Designing a minibinder against an HPF/RaiA family protein

This site asks a binder to cover scattered hydrophobic side chains while pairing with loop backbone and accommodating both positive and negative charges. The target is an HPF/RaiA family ribosome-associated protein from Cytophagaceae, possibly a single domain of it. All complexes here are models, and all binding outcomes are predictions drawn from them.

Target sequence: MKVTIQTPGFIAGKALIDYVQGHVAGLSVTNDRILEAQVVLKLVKSDTGENKVCEVRLVVPGNDLFAQKQHHTFENAVLHCIDALKQQASRWKQLHDPGRYRGAIPGI

Starting binder, 69 residues: QTLFNKIYDAYEEVSKTMSPRERQHLGGLLAAENGGEFYDPDEDYDPEEKAIIARAKAIFAAMKAEAAQ

In silico complex, binder last:
Amino acid sequence: MKVTIQTPGFIAGKALIDYVQGHVAGLSVTNDRILEAQVVLKLVKSDTGENKVCEVRLVVPGNDLFAQKQHHTFENAVLHCIDALKQQASRWKQLHDPGRYRGAIPGI
Amino acid sequence: QTLFNKIYDAYEEVSKTMSPRERQHLGGLLAAENGGEFYDPDEDYDPEEKAIIARAKAIFAAMKAEAAQ
């Protein structure tokens, strides 16, 4: 799985990049159908102090899955994106590959 | 309630007069503000880049002090 991390307008620290890359790459451990993960980290103004936005797009065969979360830290925003994408990827996998019977079951 | 927002506004104004590299490092300091990490640029940066980082840190500290008034 190819992981791309963009931080428009700023240089992110190494520890943050490593954290994001490691957690996002973990999505491929449970779903080998993910071709690419595109991460964007953004700074925003917020009245609640939640000034960090993470956007993650997963490229799967024939579709893209997407999550966007806003939190006080990029680390938390990324974790919430991953949680949402795990749920979406599970639903996508069930709809597009409901087990290994699709091409091997006679008479279906 | 929004110290980060005051720093963000200062960042947008100050960055207009900075070089692209200075602006990106200043943006990195802003990104680490209230974050779970320190801004710690890779030690592999050459001395010229490290000087840019030092200037960005000084400017950011001044911005934070002014915003906290």
């Amino acid at each position: 799985m190819k992981v791309t991390i963009q931080t428009p307008g700023f240089i992110a620290g190494k520890a943050l990049i490593d954290y994001v890359q490691g957690h996002v790459a973990g999505l491929s451990v449970t779903n080998d159908r993910i071709l690419e993960a595109q991460v964007v980290l953004k700074l925003v103004k917020s009245d609640t102090g939640e000034n960090k936005v993470c956007e993650v797009r997963l490229v799967v065969p024939g579709n893209d899955l997407f999550a966007q979360k806003q939190h006080h830290t990029f680390e938390n925003a990324v974790l919430h994106c991953i949680d949402a994408l795990k749920q979406q990827a599970s639903r996508w996998k069930q709809l597009h590959d409901p087990g290994r019977y699709r091409g091997a079951i006679p008479g279906i | 309630q929004t110290l980060f927002n005051k720093i963000y506004d200062a960042y947008e104004e100050v960055s207009k007069t900075m070089s692209p590299r200075e602006r990106q490092h200043l943006g990195g300091l802003l990104a680490a503000e209230n974050g779970g990490e320190f801004y710690d640029p890779d030690e592999d940066y050459d001395p010229e880049e490290k000087a840019i980082i030092a200037r960005a840190k000084a400017i950011f500290a001044a911005m934070k002090a002014e915003a906290a008034q």

Initially, the binder's first helix lies against target L43, K45, S46 and N51, and its second against target F10, I11 and L43. Each round mutates the incumbent, the best design so far, and is judged against it.

Round 1. Looking at F38A, the predicted binding verdict is strongly favorable. The phenylalanine in this binder loop has no stable contact, whereas alanine rests against target F74 and forms a backbone-to-backbone hydrogen bond with target G13. Removing the ring probably lets the loop approach. Binder Y39 also reaches target I11 and binder Y8 bonds to target L43's backbone, while binder E33 loses its bond to target K52. This becomes the incumbent.

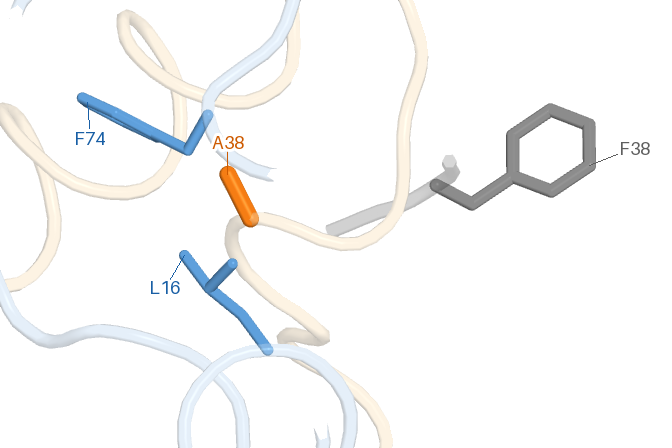
F38A near target L16 and F74, with the old side chain gray, the new one orange and target residues blue. Dashes in these pictures mark polar contacts in a single prediction; the discussion ignores those that don't recur across predictions.

Round 2. Scoring D9E/A38W suggests much poorer binding. Glutamate in the first helix keeps the salt bridge to target K45. Tryptophan lies against target A15, L16 and E75, giving up G13 and F74, and binder Y39 and E43 lose their contacts. Bulk displacing the loop is the likelier cause, though neither mutation is isolated.

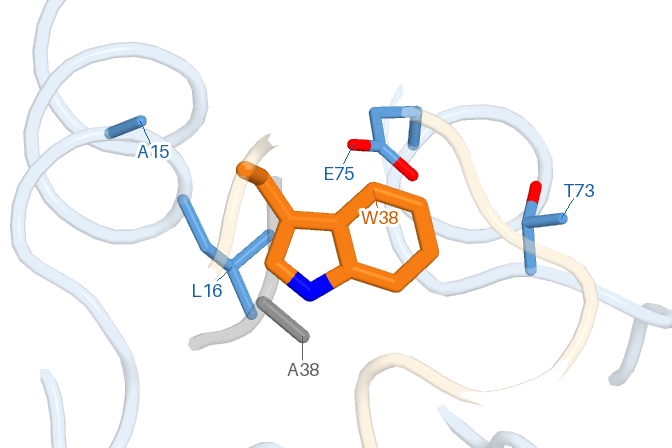
A38W with target A15, L16, T73 and E75.

Round 3. N34L/E43R is predicted to weaken binding sharply. In the incumbent's loop, N34 grazes target G49, N51 and K52, and E43 hydrogen-bonds to target K14's backbone. Leucine removes a polar group and arginine reverses a charge near a lysine, but the variant cannot be placed reliably, so the cause is uncertain.

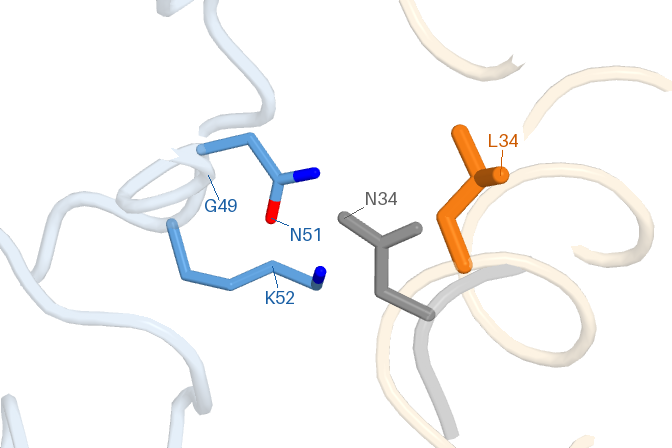
N34L with target G49, N51 and K52.

Round 4. For F4Y/G36P, the computed verdict is neutral. Tyrosine keeps the first helix's contact with target N51 and adds a hydrogen bond to target V44's backbone, perhaps only replacing one to water. Loop residue G36 skims target E75, and proline has no lasting contact. The incumbent stays.

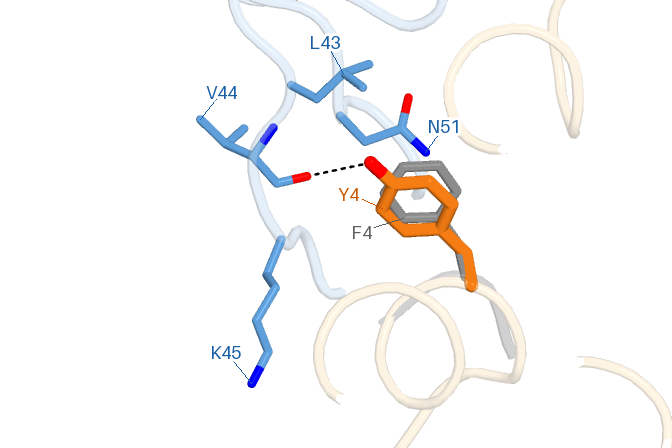
F4Y with target L43, V44, K45 and N51.

Round 5. Modelling Y8S/E37K/E43Q suggests far poorer binding. Binder Y8 covers target L43, V44 and K45, a surface serine is too small to span. Lysine should relieve the repulsion between binder E37 and target E75, while glutamine removes the charge from the residue bonding target K14. No dependable complex emerges to separate these effects.

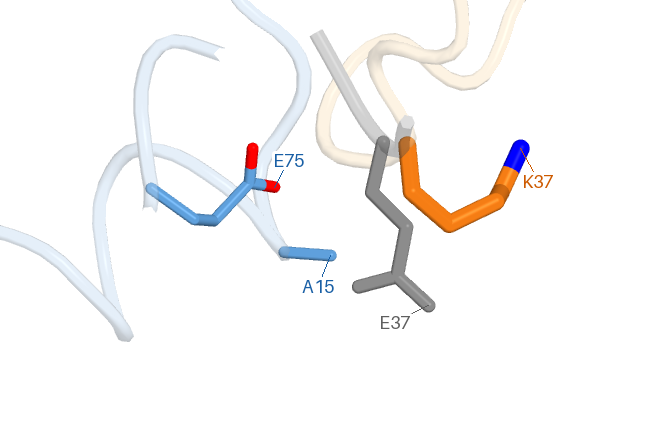
E37K overlaid on the earlier pose, with target A15 and E75.

Round 6. A38I greatly weakens predicted binding. Isoleucine keeps the backbone bond to target G13 and the contact with F74, and also reaches target L16 and K52. Extra contact evidently does not help; the branched side chain may crowd the site or strain the loop.

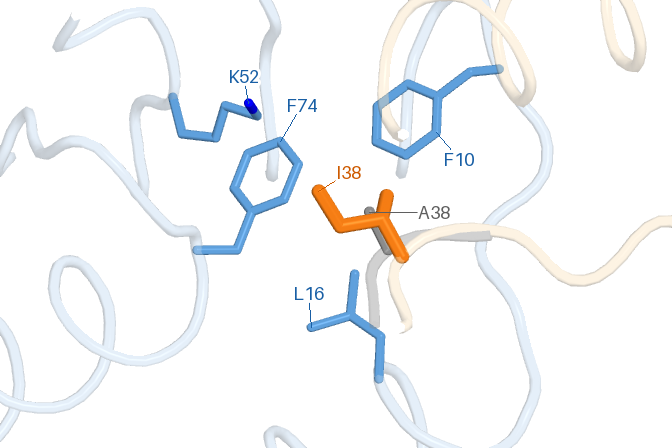
A38I with target F10, L16, K52 and F74.

Round 7. Looking at Y39H/E43A, the modelled verdict is strongly unfavorable. Histidine gives up tyrosine's contact with target I11, and alanine cannot accept the hydrogen bond from target K14's backbone. Binder D40 now meets K14, but binder A38 leaves target G13 and F74, suggesting that the loop's contacts support one another.

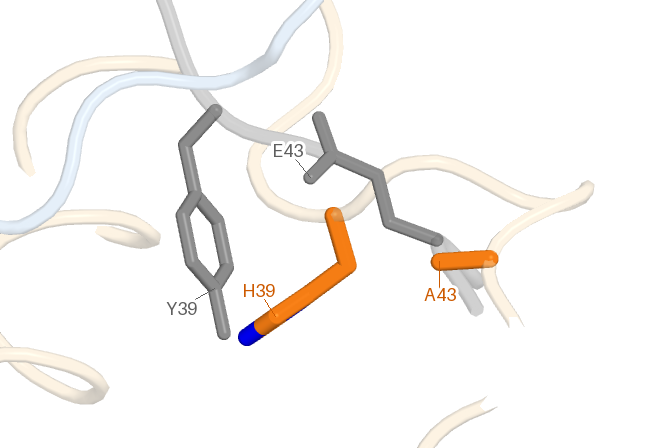
Y39H/E43A, with no target residue near enough to draw.

Round 8. Scoring G28A suggests much poorer binding. This glycine in the second helix lightly touches target F10 and I11, and with alanine the binder finds no reliable placement. Alanine usually suits helices, so lack of room at the interface is the likely explanation.

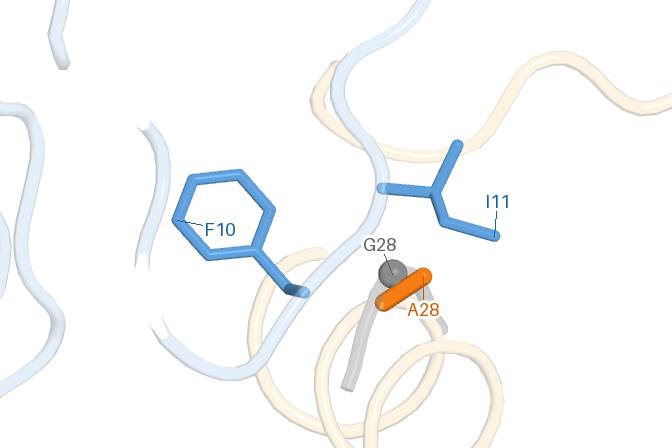
G28A with target F10 and I11.

Round 9. Q1R/F4L/G36S is expected to weaken binding greatly. Binder residue 1 stays unengaged, leucine trades the ring's contact with target N51 for G49, and serine only brushes target K52, T73 and E75. New hydrogen bonds elsewhere, to target D47, G49 and K52, do not compensate. Losing the aromatic ring is a plausible but unisolated cause.

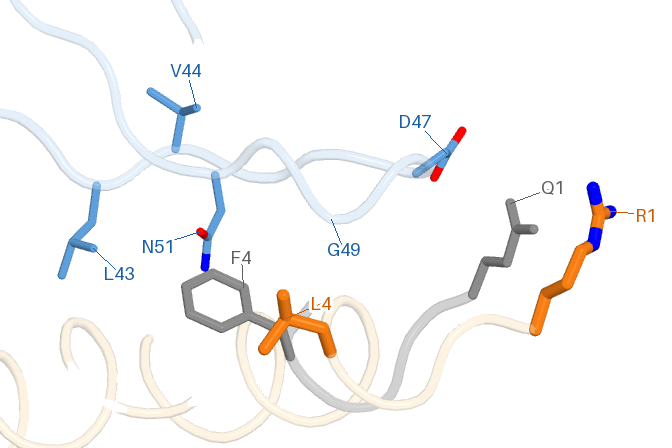
F4L and Q1R with target L43, V44, D47, G49 and N51.

Round 10. For D9K, the predicted verdict is unfavorable. Aspartate forms a salt bridge with target K45; lysine carries the same charge as that partner and disengages. Binder E12 takes over the bridge, possibly softening the loss, while binder Y8 loses its bond to target L43's backbone.

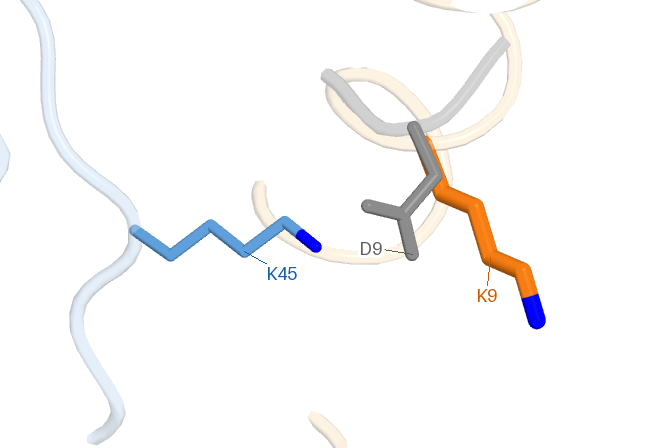
D9K with target K45.

Round 11. Modelling Y11I/R23L/Q24Y suggests far poorer binding. Binder Y11 hydrogen-bonds to target G9's backbone, and R23 grazes the same residue. Binder Q24, in the second helix, lies against target F10 and I11 and pairs backbones with I11. A bulky ring might disturb that close approach, but the variant's position is too uncertain to tell.

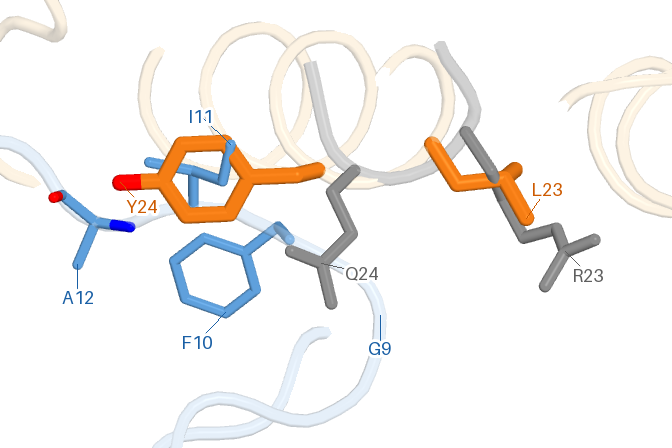
Q24Y and R23L overlaid on the earlier pose, with target G9, F10, I11 and A12.

Round 12. N5D/Y11F improves predicted binding. In the first helix, aspartate preserves asparagine's contact with target K45 and bond to S46's backbone. Its charge may complement K45, although target D47 is also close. Phenylalanine drops the hydrogen bond to target G9, so the contacts do not clearly explain the gain. Both mutations carry forward.

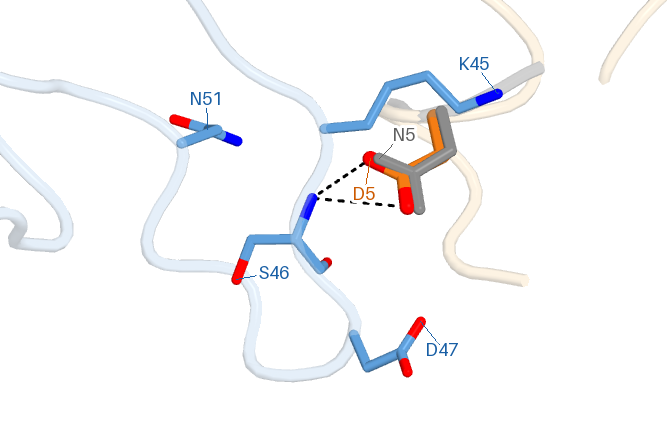
N5D with target K45, S46, D47 and N51.

Round 13. Looking at A31L/N34F/E37M, the computed verdict is strongly unfavorable. Binder A31 fits against target F10 and L43, where leucine may overfill the space. Polar N34, beside target N51 and K52, and E37, against target A15, both turn hydrophobic. Without a trustworthy model, no single mutation can be blamed.

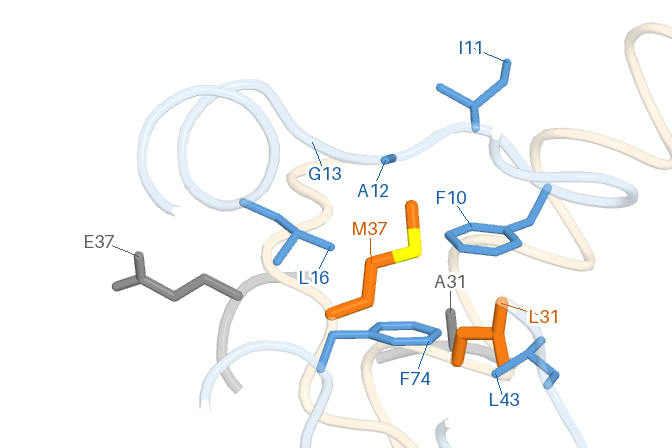
A31L and E37M overlaid on the earlier pose, with target residues including F10, L16, L43 and F74.

Round 14. Scoring D40N suggests essentially unchanged binding. Either side chain at this loop position only skims target G13, so the charge appears to matter little. The incumbent stays.

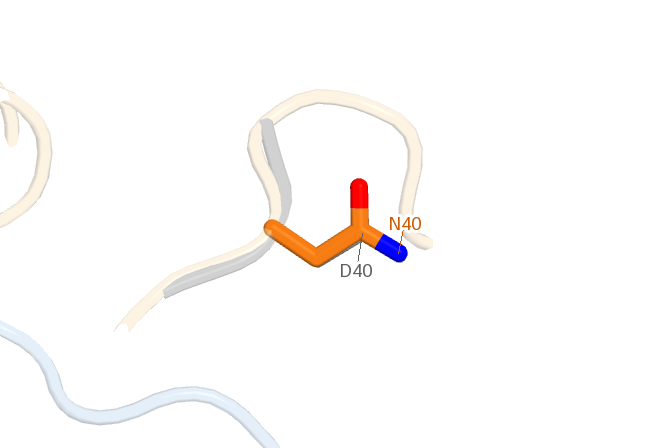
D40N, with no target residue within drawing range.

Round 15. D5Q/Q24N is predicted to weaken binding sharply, leaving no credible pose. Binder D5 bonds to target S46's backbone, and Q24 to those of target F10 and I11. Lengthening one side chain and shortening the other could misplace the polar groups.

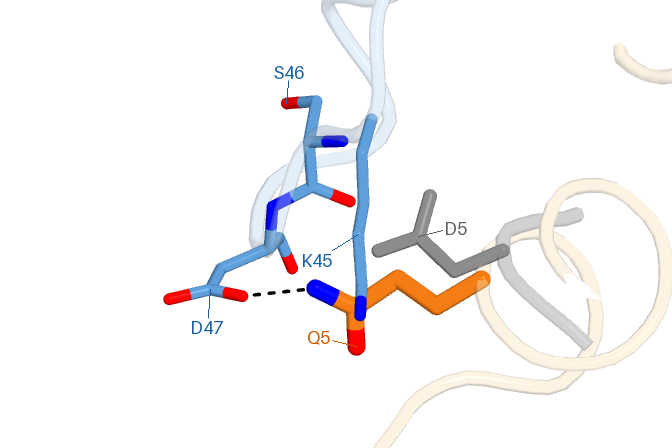
D5Q with target K45, S46 and D47.

Round 16. For Q1P/E37S, the predicted verdict is neutral. Proline loses a glancing contact with target K45. Serine gives up target A15, but keeps the binder backbone's bond to target E75 and adds its own. These changes may cancel, and neither is kept.

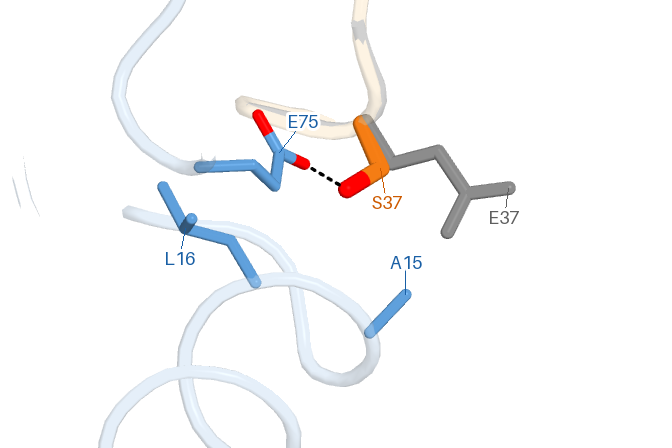
E37S with target A15, L16 and E75.

Round 17. Modelling A32N/D40N/A56Q suggests better binding. Binder positions 32 and 56, in the second and third helices, have no persistent target contact before or after, and N40 still grazes target G13. Binder N34 gains a bond to target G49's backbone, while Q24 loses its packing against target F10. D40N alone is neutral, so an indirect effect involving the other mutations seems likely. All three carry forward.

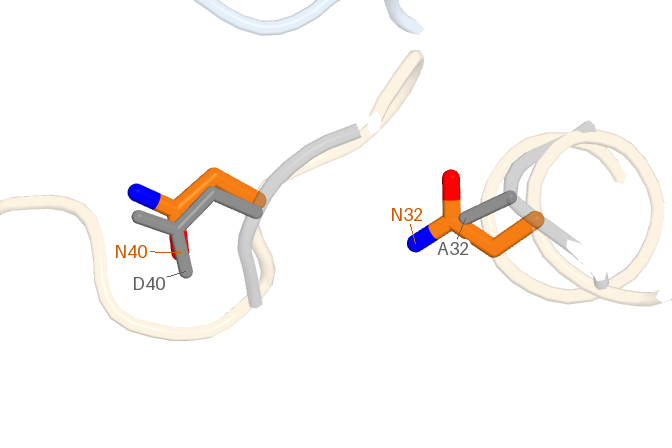
D40N and A32N, with no target residue near enough to draw.

Round 18. Y8F/A38V/N40H weakens predicted binding. Phenylalanine keeps tyrosine's contacts, and histidine settles against target G13. Valine retains G13 and F74 and adds target F10, A12 and L16, but binder E43 loses its bond to target K14. Crowding at position 38 would agree with round 6, though it is not isolated here.

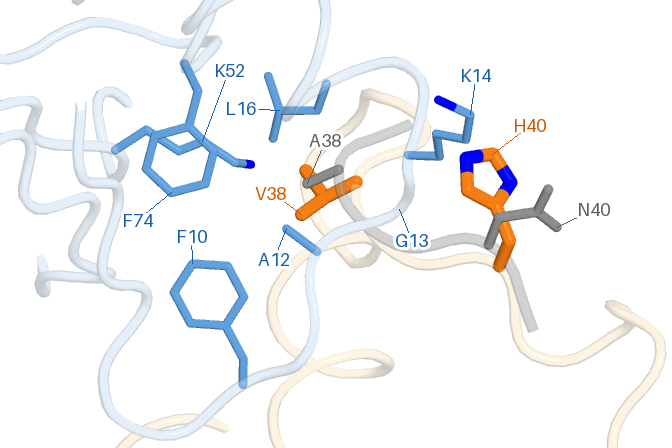
A38V and N40H with target residues including F10, G13, L16 and F74.

Round 19. Looking at G28L, the modelled verdict is strongly unfavorable. As with alanine, no reliable complex forms, supporting the inference that the helix passes too close to target F10 and I11 to admit a side chain.

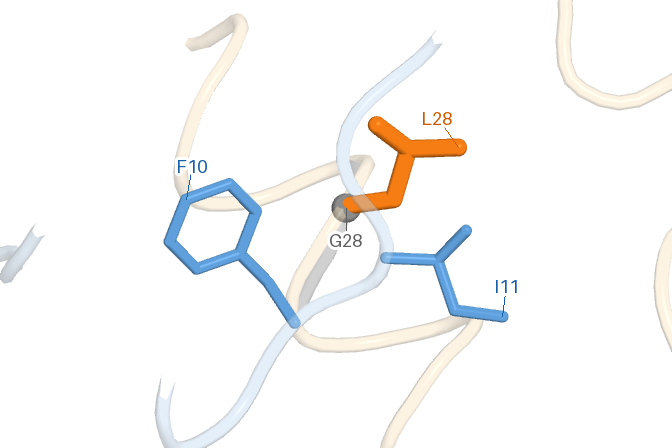
G28L overlaid on the earlier pose, with target F10 and I11.

The best design comes from round 17 and carries N5D/Y11F/A32N/F38A/D40N/A56Q. Its interface is confidently modelled, and its predicted binding is far better than the starting binder's.

Final sequence: QTLFDKIYDAFEEVSKTMSPRERQHLGGLLANENGGEAYNPDEDYDPEEKAIIARQKAIFAAMKAEAAQ

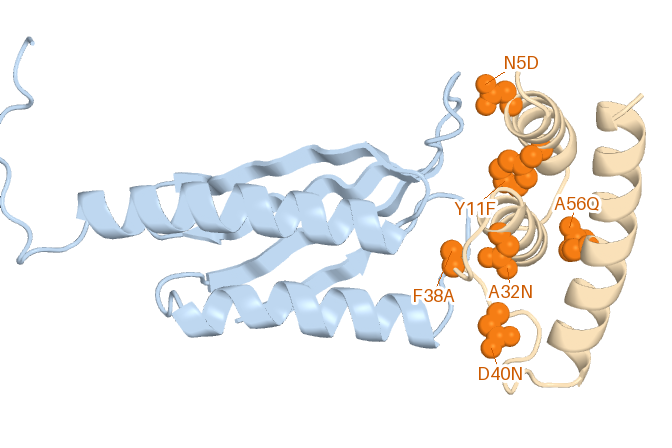
The final complex, target pale blue and binder pale orange, with side chains changed from the start as orange spheres.

The predictions favor small residues where the binder approaches most closely. The best evidence is for glycine at binder 28, beside target F10 and I11, and alanine at binder 38, touching target F74 and pairing backbones with G13. Larger hydrophobic residues at either position are best avoided, even when they add contacts. An acid at binder 9, facing target K45, is favored over lysine.

Evidence from combined mutations is less certain. It favors aromatic rings at binder 4 and 8, against target N51 and L43 to K45, alanine at 31 against target F10 and L43, and Q24 and Y39 against target I11. Binder D5, N34 and E43 supply polar groups for the backbones of target S46, G49 and K14. Overall, the models prefer a close fit that preserves these backbone bonds over added bulk.